The target was a universal stress protein from Salinimicrobium: MKKILVAINIEKNADRLIAKAEEIAQAFGSKIWILHVSEPDPDDYLGLEAGPQYAQDKRVENRKKEGELVKRMAENLRQKNIEAEAVQLKGSTVKMIKKEVQNINADLLIAGHHKKNFFYDMFVGSIKQELIDDLDVPVLLVPVKHRS

The starting design was a minibinder of 71 residues: MTDEELIKYVYEQYPDQVRILEILGYPELKVMEDGTLRAYRPDNEDPSAEIVAVLDKNGKLKLYIPLSPEN

This is the structural model for those sequences.
């Protein structure tokens, strides 16, 4: 158990997911990758320019702000003597998670779940076990809620 | 294969996954009627709300916690 991928949603209980990763990493001496996947840029689909310019600028600013938050989360782990990296990808959440699991050769994936969580619906509620079998690593799903 | 033999097999073949369950506070496994394994705390005899451990068709142990009951 050397490489832990934590797929976070910055606006949800990212701290809870990272705390679970920290507990496991301290026990195994693992390195943590904190992954955030941002939505595709609408310009990639439509090529819009004039109408959505301020929307484009706001999306770029938000992505930069989110990237800085993820880097801060990794730095907090490093201050606790845990190797950590921040990773930000753009695209489909499930596709980018699978890509990063393969890219780092993760030994464990940690992700949040709740009734409307796309990742959880794919693994438990909305698809057959075959997609879970395609993800050839253990997956730890942690509940996302207001209180523990 | 008995429930005891299956649990022993999991302890021997998946020591890292078992260690993770221990770290998270779920040290005990129970074989459910549908053939899945559930991890639970010693003071809670109802594993339906706890971490689920499932042995897949490839012999891999998968871990996940059920959805929150509020939803």
């Amino acid at each position: 158990m050397k490489k832990i991928l934590v797929a976070i949603n910055i606006e949800k209980n990212a701290d809870r997911l990272i705390a679970k990763a920290e507990e496991i990493a301290q026990a195994f001496g693992s390195k943590i990758w904190i992954l955030h996947v941002s939505e595709p840029d609408p310009d990639d689909y439509l090529g819009l320019e004039a109408g959505p310019q301020y929307a484009q600028d706001k999306r770029v600013e938000n992505r930069k702000k989110e990237g800085e938050l993820v880097k801060r989360m990794a730095e907090n782990l490093r201050q606790k003597n845990i190797e950590a990296e921040a990773v930000q990808l753009k695209g489909s959440t499930v596709k980018m998670i699978k890509k990063e699991v393969q890219n780092i050769n993760a030994d464990l994936l940690i992700a949040g779940h709740h009734k409307k969580n796309f990742f959880y619906d794919m693994f438990v509620g909305s698809i057959k076990q075959e997609l879970i079998d395609d993800l050839d690593v253990p997956v730890l799903l942690v509940p996302v809620k207001h209180r523990s | 294969m008995t429930d005891e033999e299956l649990i022993k097999y999991v302890y021997e073949q998946y020591p890292d996954q078992v260690r993770i369950l221990e770290i998270l506070g779920y040290p005990e496994l129970k074989v459910m009627e549908d053939g899945t394994l559930r991890a639970y705390r010693p003071d809670n005899e109802d594993p339906s709300a706890e971490i689920v451990a499932v042995l897949d068709k490839n012999g891999k142990l998968k871990l996940y916690i059920p959805l929150s009951p509020e939803n």

The site combined a target strand, V139 to P143, with a helical face bearing K20, E23, I24, A27 and F28. Binder residues L63 and I65 paired with the strand through backbone hydrogen bonds, while the binder's second helix lay against the helical face. Target loops around H113 and D136 flanked the strand. All structures and effects on binding described here are a prediction model's presumably reasonable guesses, and none was measured.

## Mutant 1: I65L

Binder I65, just past the fourth strand, hydrogen-bonded to the backbone of target L141 and rested on P143. With leucine there, the mutant ranked level with the starting design, which remained the baseline. L65 kept the backbone bond and leaned on target L140 and V142 instead, apparently an even exchange of hydrophobic contacts.

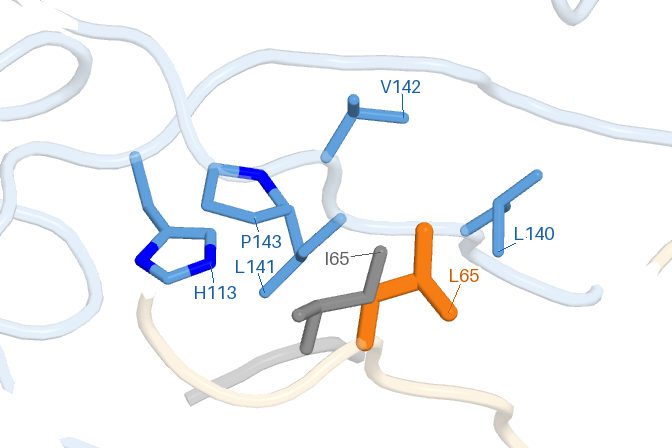
I65L, with the old side chain in gray, the new one in orange and target H113 and L140 to P143 in blue. These views use one predicted model apiece and draw its polar contacts as dashes; the text goes by what most predictions agree on, which may be fewer bonds.

## Mutant 2: Q17M and L67E

Q17, in the binder's second helix, touched target P138, and L67, in its terminal loop, touched target H113. The two replacements were predicted to stabilize the complex, and this mutant became the baseline.

M17 reached target L108 as well as P138, while E67 met P143 and hydrogen-bonded to the K115 backbone. The pose shifted, adding a backbone bond between binder L61 and target V139. Better nonpolar packing and longer strand pairing may explain the gain, though neither replacement could be credited alone.

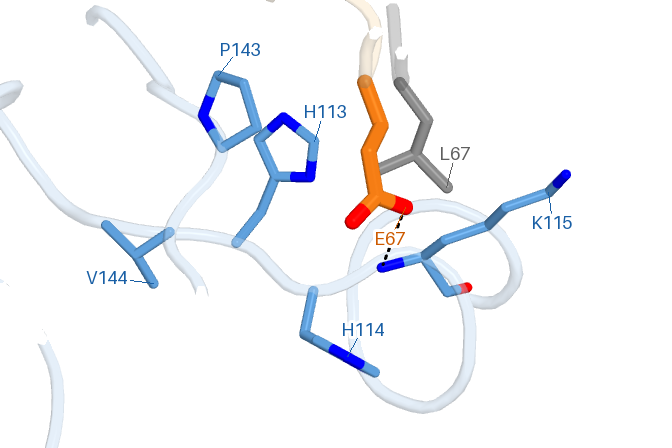
L67E near target H113, K115 and P143, with the old binder laid onto the new pose.

## Mutant 3: E67D

Binder E67, which bridged target P143 and the K115 backbone, was shortened to aspartate. Predicted affinity was essentially unchanged, and glutamate stayed. D67 still touched P143 but lost the hydrogen bond, suggesting that this bond contributed little.

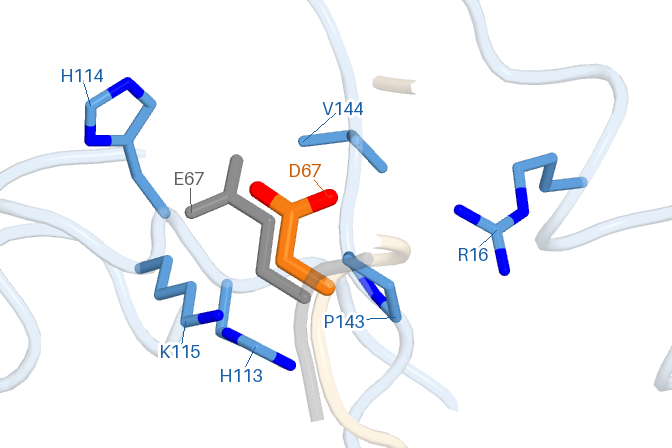
E67D beside target H113, K115 and P143.

## Mutant 4: R19D and E67S

R19, on the binder's second helix, lay against target F28 and hydrogen-bonded to the A27 backbone. It was replaced together with E67, the partner of target K115 and P143. The mutant ranked lower and was dropped. It could not be placed reliably on the target, so its contacts offered no explanation, although aspartate would lack arginine's reach and hydrogen-bond donors.

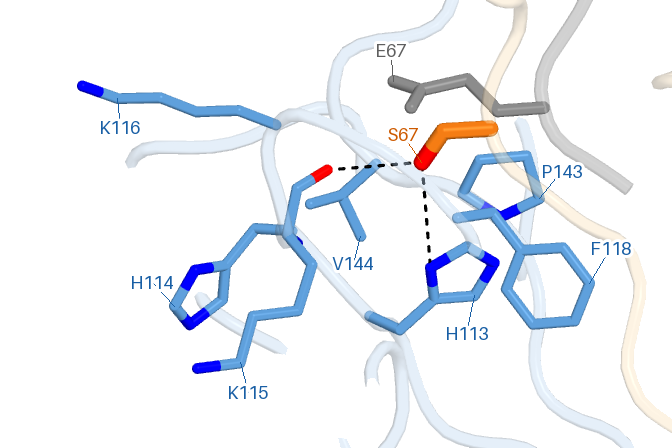
E67S with target H113 to K116 and P143.

## Mutant 5: R19Y

Here binder R19 alone was replaced, offering target A27 and F28 a tyrosine. Predicted affinity was far lower, and arginine was retained. Again no dependable binding pose emerged. Both results at this position were consistent with a need for a long, flexible side chain that can lie along F28 and reach a backbone carbonyl.

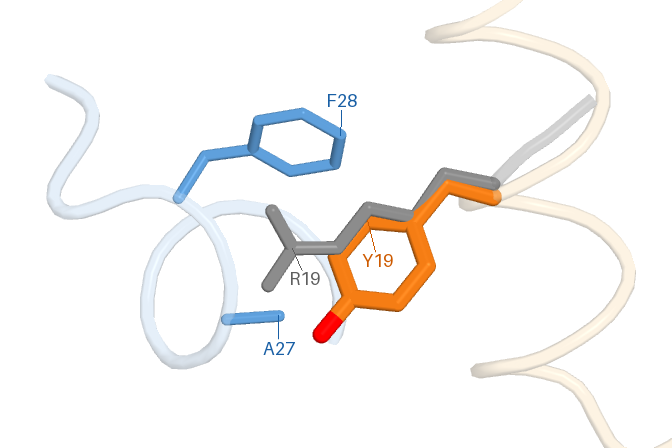
R19Y beside target A27 and F28.

## Mutant 6: L24F

Binder L24, also in the second helix, only grazed target K20 and E23. The phenylalanine mutant was expected to be a stronger binder and was carried forward. Its ring settled against target K20, E23, I24 and L140. Binder I65 also gained contact with target K20, while binder I23 lost F28. The larger side chain probably filled space between the target's helix and strand that leucine had left open.

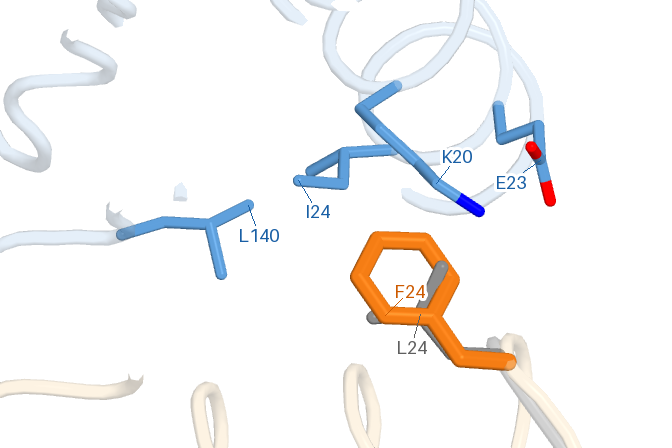
L24F among target K20, E23, I24 and L140.

## Mutant 7: V52I

V52, in the binder's third strand, had no consistent partner on the target. Isoleucine made no appreciable difference to the ranking and was not kept. It reached target M122, but that peripheral contact seemed to be worth little.

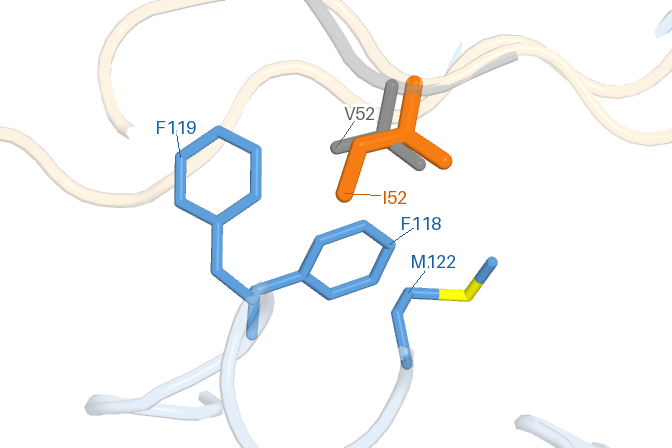
V52I near target F118, F119 and M122.

## Mutant 8: N58K and K62A

Binder loop residue N58 hydrogen-bonded to the backbone of target D133, and K62, in the fourth strand, lay against target I132 and V139. The double mutant ranked higher and became the baseline.

K58 formed a salt bridge with D133, whereas A62 scarcely reached V139. Binder V52 and V54 now met target F123, and V54 also met S126. The benefit could have come from the new charge pair, from removing a bulky lysine, or from both.

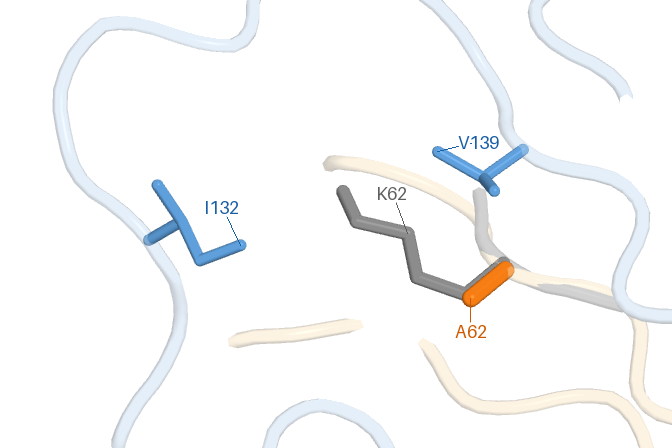
K62A beside target I132 and V139.

## Mutant 9: I65L

In this baseline, binder I65 touched target L140, V142 and P143, and its backbone bonded to H113 and L141. Leucine again left predicted affinity about where it was, so isoleucine stayed. L65 retained the L141 bond and touched target K20, L140 and V142, while the binder's contacts with F123 and S126 disappeared. Either aliphatic side chain appeared adequate.

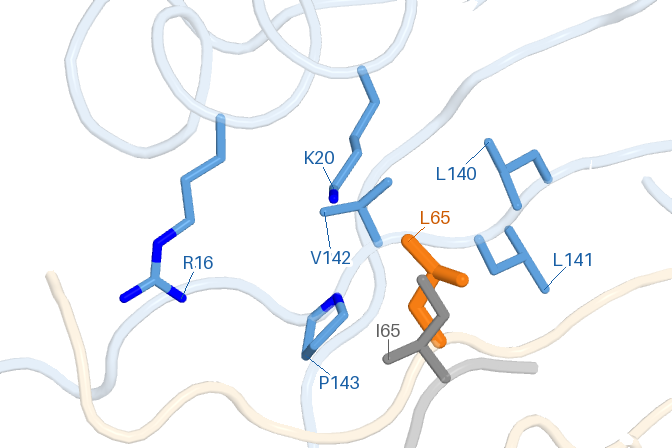
I65L with target K20 and L140 to P143.

## Mutant 10: Y64V

Y64, in the binder's fourth strand, hydrogen-bonded to target H113 and nestled among H113, F123 and L141. The valine mutant ranked alongside the baseline without displacing it. V64 still touched H113 and L141, so a small hydrophobic residue seemed sufficient. The salt bridge from binder K58 also vanished, casting doubt on its importance.

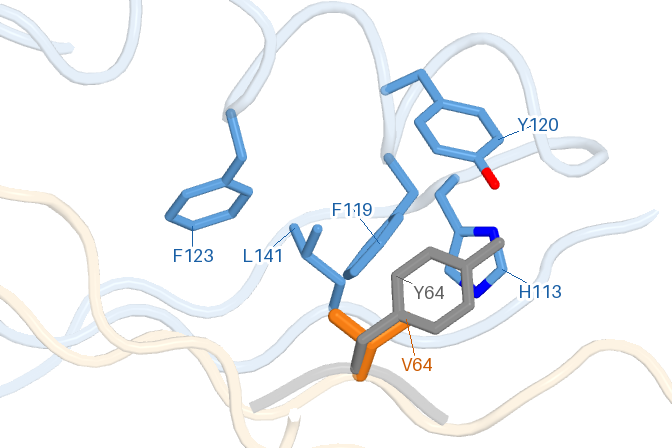
Y64V near target H113, F123 and L141.

## Mutant 11: I23K and V52M

On the binder, helix residue I23 touched target A27 and strand residue V52 touched target F123. Replacing both was predicted to destabilize the complex greatly, and neither change was kept.

K23 contacted target E23 and A27, and M52 moved to target F119 and Y120. Among other changes, binder F24 lost target L140. A charge beside the hydrophobic patch or a longer side chain at 52 might have disturbed the fit, but the two effects could not be separated.

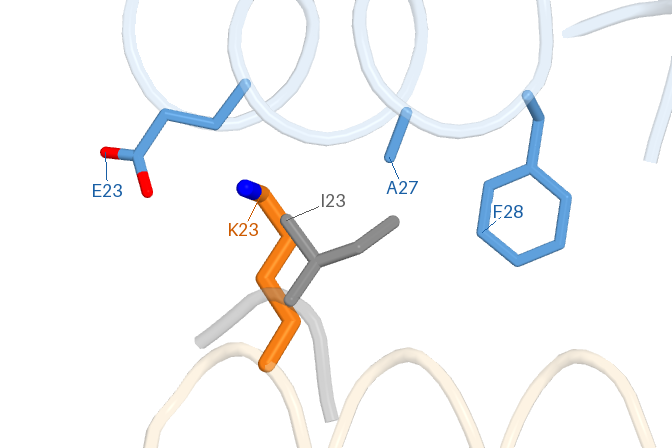
I23K beside target E23, A27 and F28.

## Mutant 12: I23M

Binder I23, resting on target A27, was next changed to methionine alone. The ranking hardly moved, and the baseline stood. M23 preserved the A27 contact, although binder F24 lost target E23. The position evidently had room for another nonpolar shape.

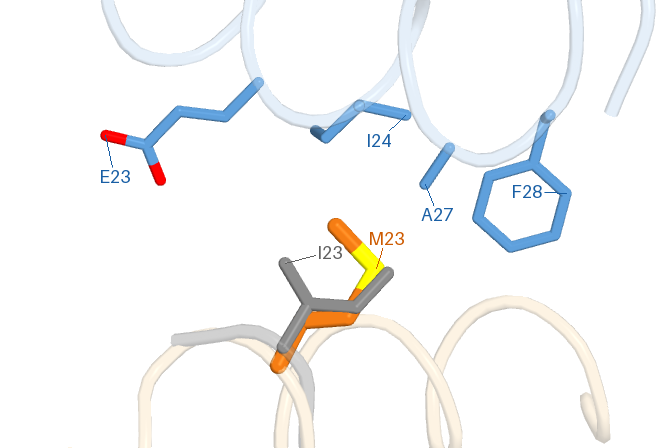
I23M with target E23, I24, A27 and F28.

## Mutant 13: D56G

D56, in the binder's third strand, leaned on target L131. Removing its side chain was predicted to be roughly neutral, and aspartate remained. G56 merely brushed target Q129, I132 and D133, but the backbones of binder K57 and K58 gained hydrogen bonds to D133. These may have offset the lost packing and the loss of the K58 salt bridge.

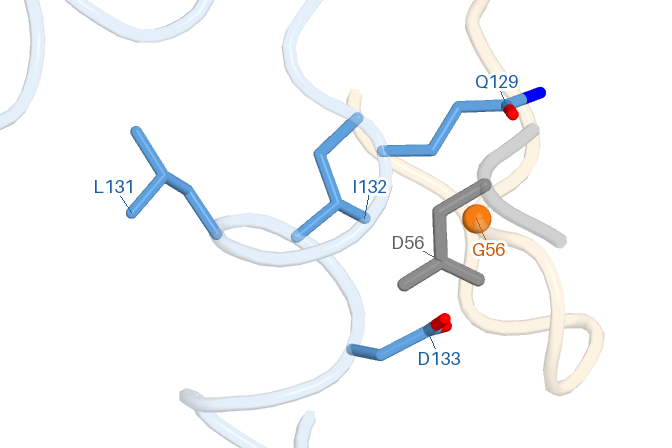
D56G near target Q129, L131, I132 and D133.

## Mutant 14: E67F

Binder E67 at this stage made only glancing contact with target H113 and P143. With phenylalanine, the design was expected to bind about as strongly, and the replacement was not adopted. The ring spread over target H113 to K116 and P143, and binder N71 gained contacts with target R16 and K145. Covering more of this polar loop apparently brought no net reward.

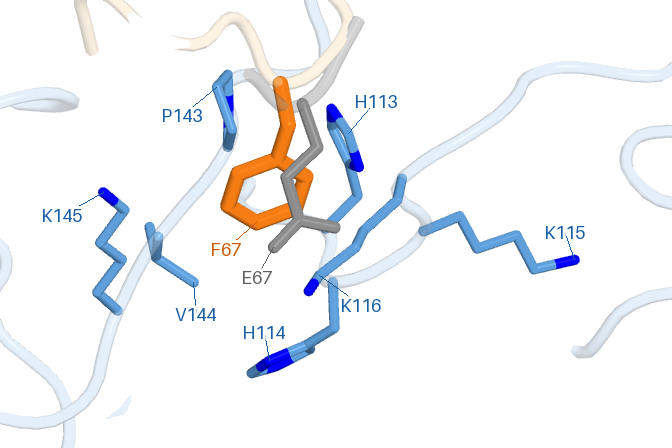
E67F beside target H113 to K116 and P143.

## Mutant 15: M17Q and Y64K

Binder M17, which touched target L108 and P138, reverted to glutamine, while Y64, next to target H113, F123 and L141, became lysine. This mutant ranked far lower and was discarded.

Q17 kept P138 but lost L108. K64 stayed against H113 and L141 without tyrosine's hydrogen bond or its F123 contact. Both replacements put more polar groups beside hydrophobic surface, a plausible cost. Since valine had been tolerated at 64, loss of the ring alone was an unlikely cause.

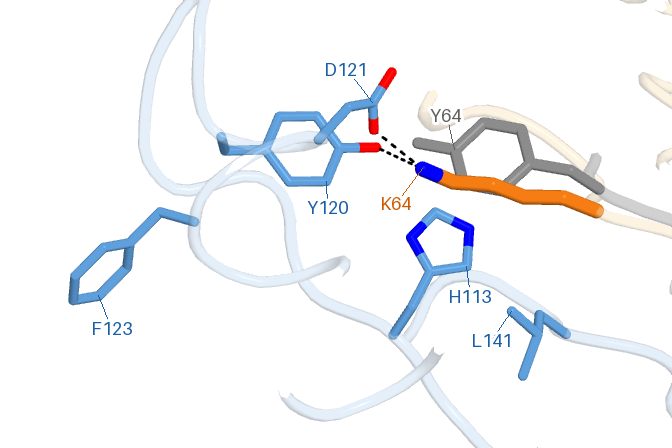
Y64K near target H113, F123 and L141.

## Mutant 16: V52N

Binder V52, in contact with target F123, was exchanged for polar asparagine. Predicted affinity was higher, making this the new baseline. N52 had no persistent target contact, and the binder's K58 salt bridge was lost, but binder I65 gained target K20 and E67 gained K116. The contacts at 52 did not explain the improvement, which may have reflected an indirect adjustment of the fit.

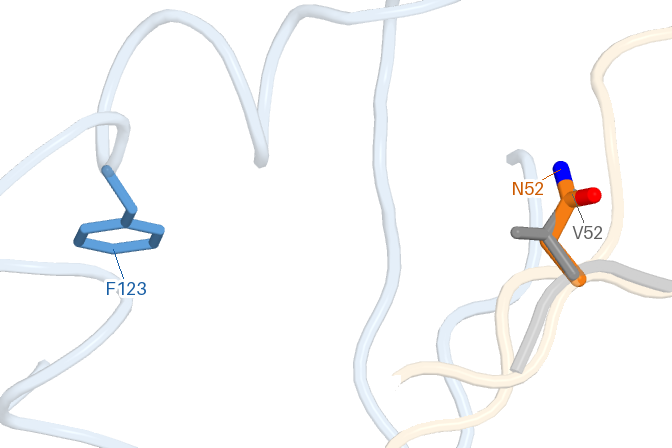
V52N with target F123.

## Mutant 17: N71L

The binder's C-terminal residue, N71, lay against target K145. The leucine mutant was expected to be a much weaker binder, so asparagine stayed. L71 left K145 and only skimmed target R16. A hydrophobic residue may have been ill suited to these charged surroundings, though so small a contact change hardly accounted for the size of the effect.

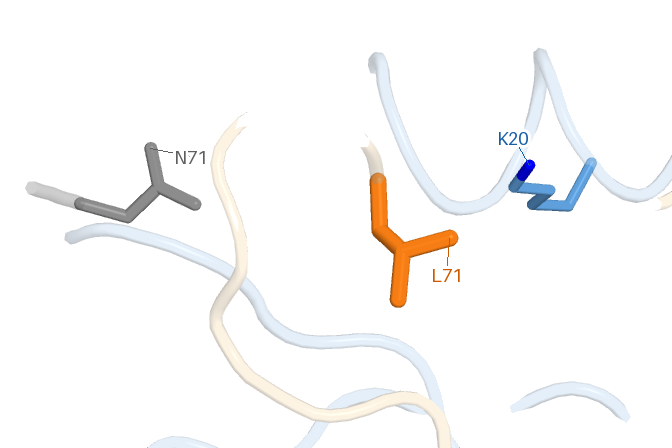
N71L with target K20, the old binder laid onto the new pose.

## Mutant 18: K60F and E67K

K60, in the binder's fourth strand, touched target D136. Binder E67 lay against target K115, K116 and P143 and hydrogen-bonded to the K116 backbone. Together the replacements were predicted to destabilize the complex severely, and the baseline was kept.

F60 contacted target D136 and V137, while K67 retained only P143. Repulsion from the target's lysines was a likely contributor, but removing a positive charge beside D136 could also have mattered.

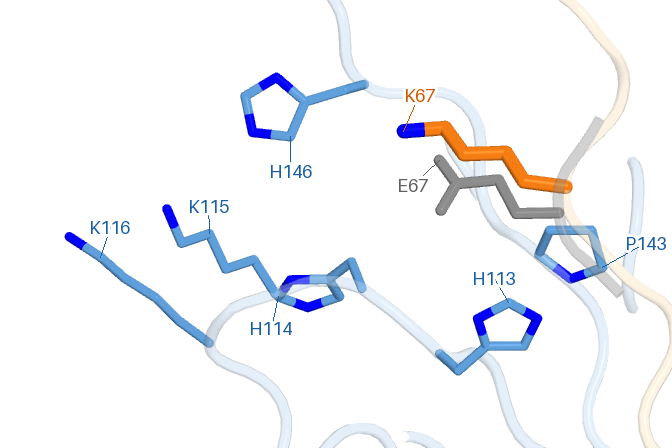
E67K near target K115, K116 and P143.

## Mutant 19: A49R

A49 sat in a binder loop with no regular target contact. The arginine mutant ranked lower and was set aside. R49 found no partner either, and binder Y64 lost its packing against target H113. Any effect was presumably indirect, and the contacts left its cause unclear.

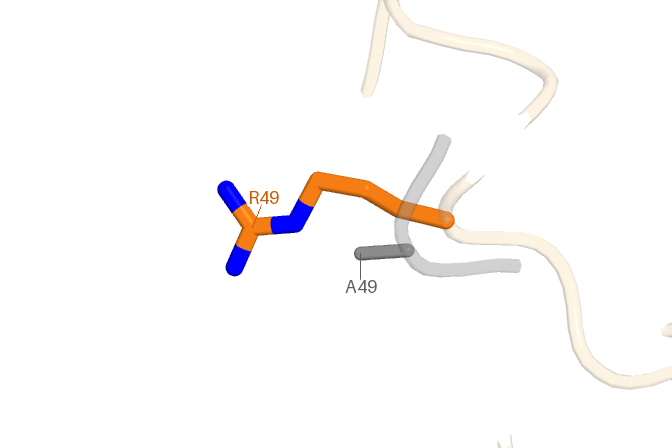
A49R, with no target residue close enough to be drawn.

## The resulting design

The best design was mutant 16, which carried Q17M, L24F, V52N, N58K, K62A and L67E. It ranked far higher than the starting design, and its interface was predicted with confidence.

Its sequence was: MTDEELIKYVYEQYPDMVRILEIFGYPELKVMEDGTLRAYRPDNEDPSAEINAVLDKKGKLALYIPESPEN

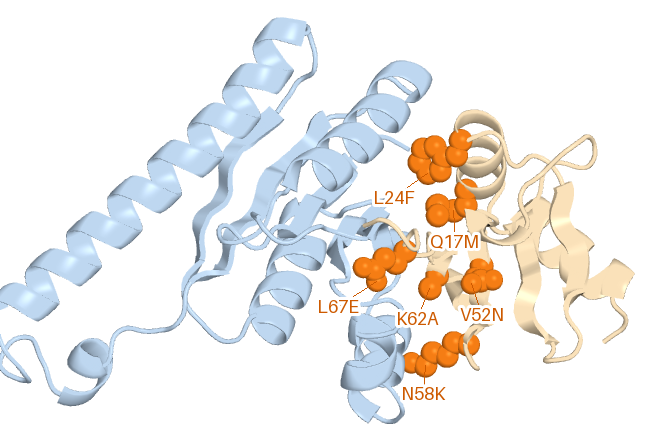
The whole final complex, with the target in pale blue, the binder in pale orange and side chains that differ from the start as orange spheres.

## What the target wanted

The predictions favored a binder that paired with the target's strand and covered the adjoining hydrophobic surface. Binder L61, L63 and I65 supplied backbone bonds to target V139 and L141. On the binder's helix, the clearest preferences were an aromatic residue at 24, reaching target I24 and L140, and arginine at 19, beside target F28. Binder D16 and I20 also covered F28 but were never varied. Methionine at 17, against target L108 and P138, appeared favorable, as did the K58 and A62 pair, although that evidence came only from double mutants.

Binder positions 23, 64 and 65 accepted other nonpolar side chains, and 67 accepted either acidic residue or phenylalanine. At the margins, the predictions preferred asparagine at 52 and 71, and extra contacts were no guarantee of a higher rank. They disfavored tyrosine at 19, leucine at 71 and arginine at 49. Less certainly, because each came with a second replacement, they also argued against aspartate at 19, lysine at the nonpolar positions 23 and 64, and lysine at 67, facing the target's own K115 and K116.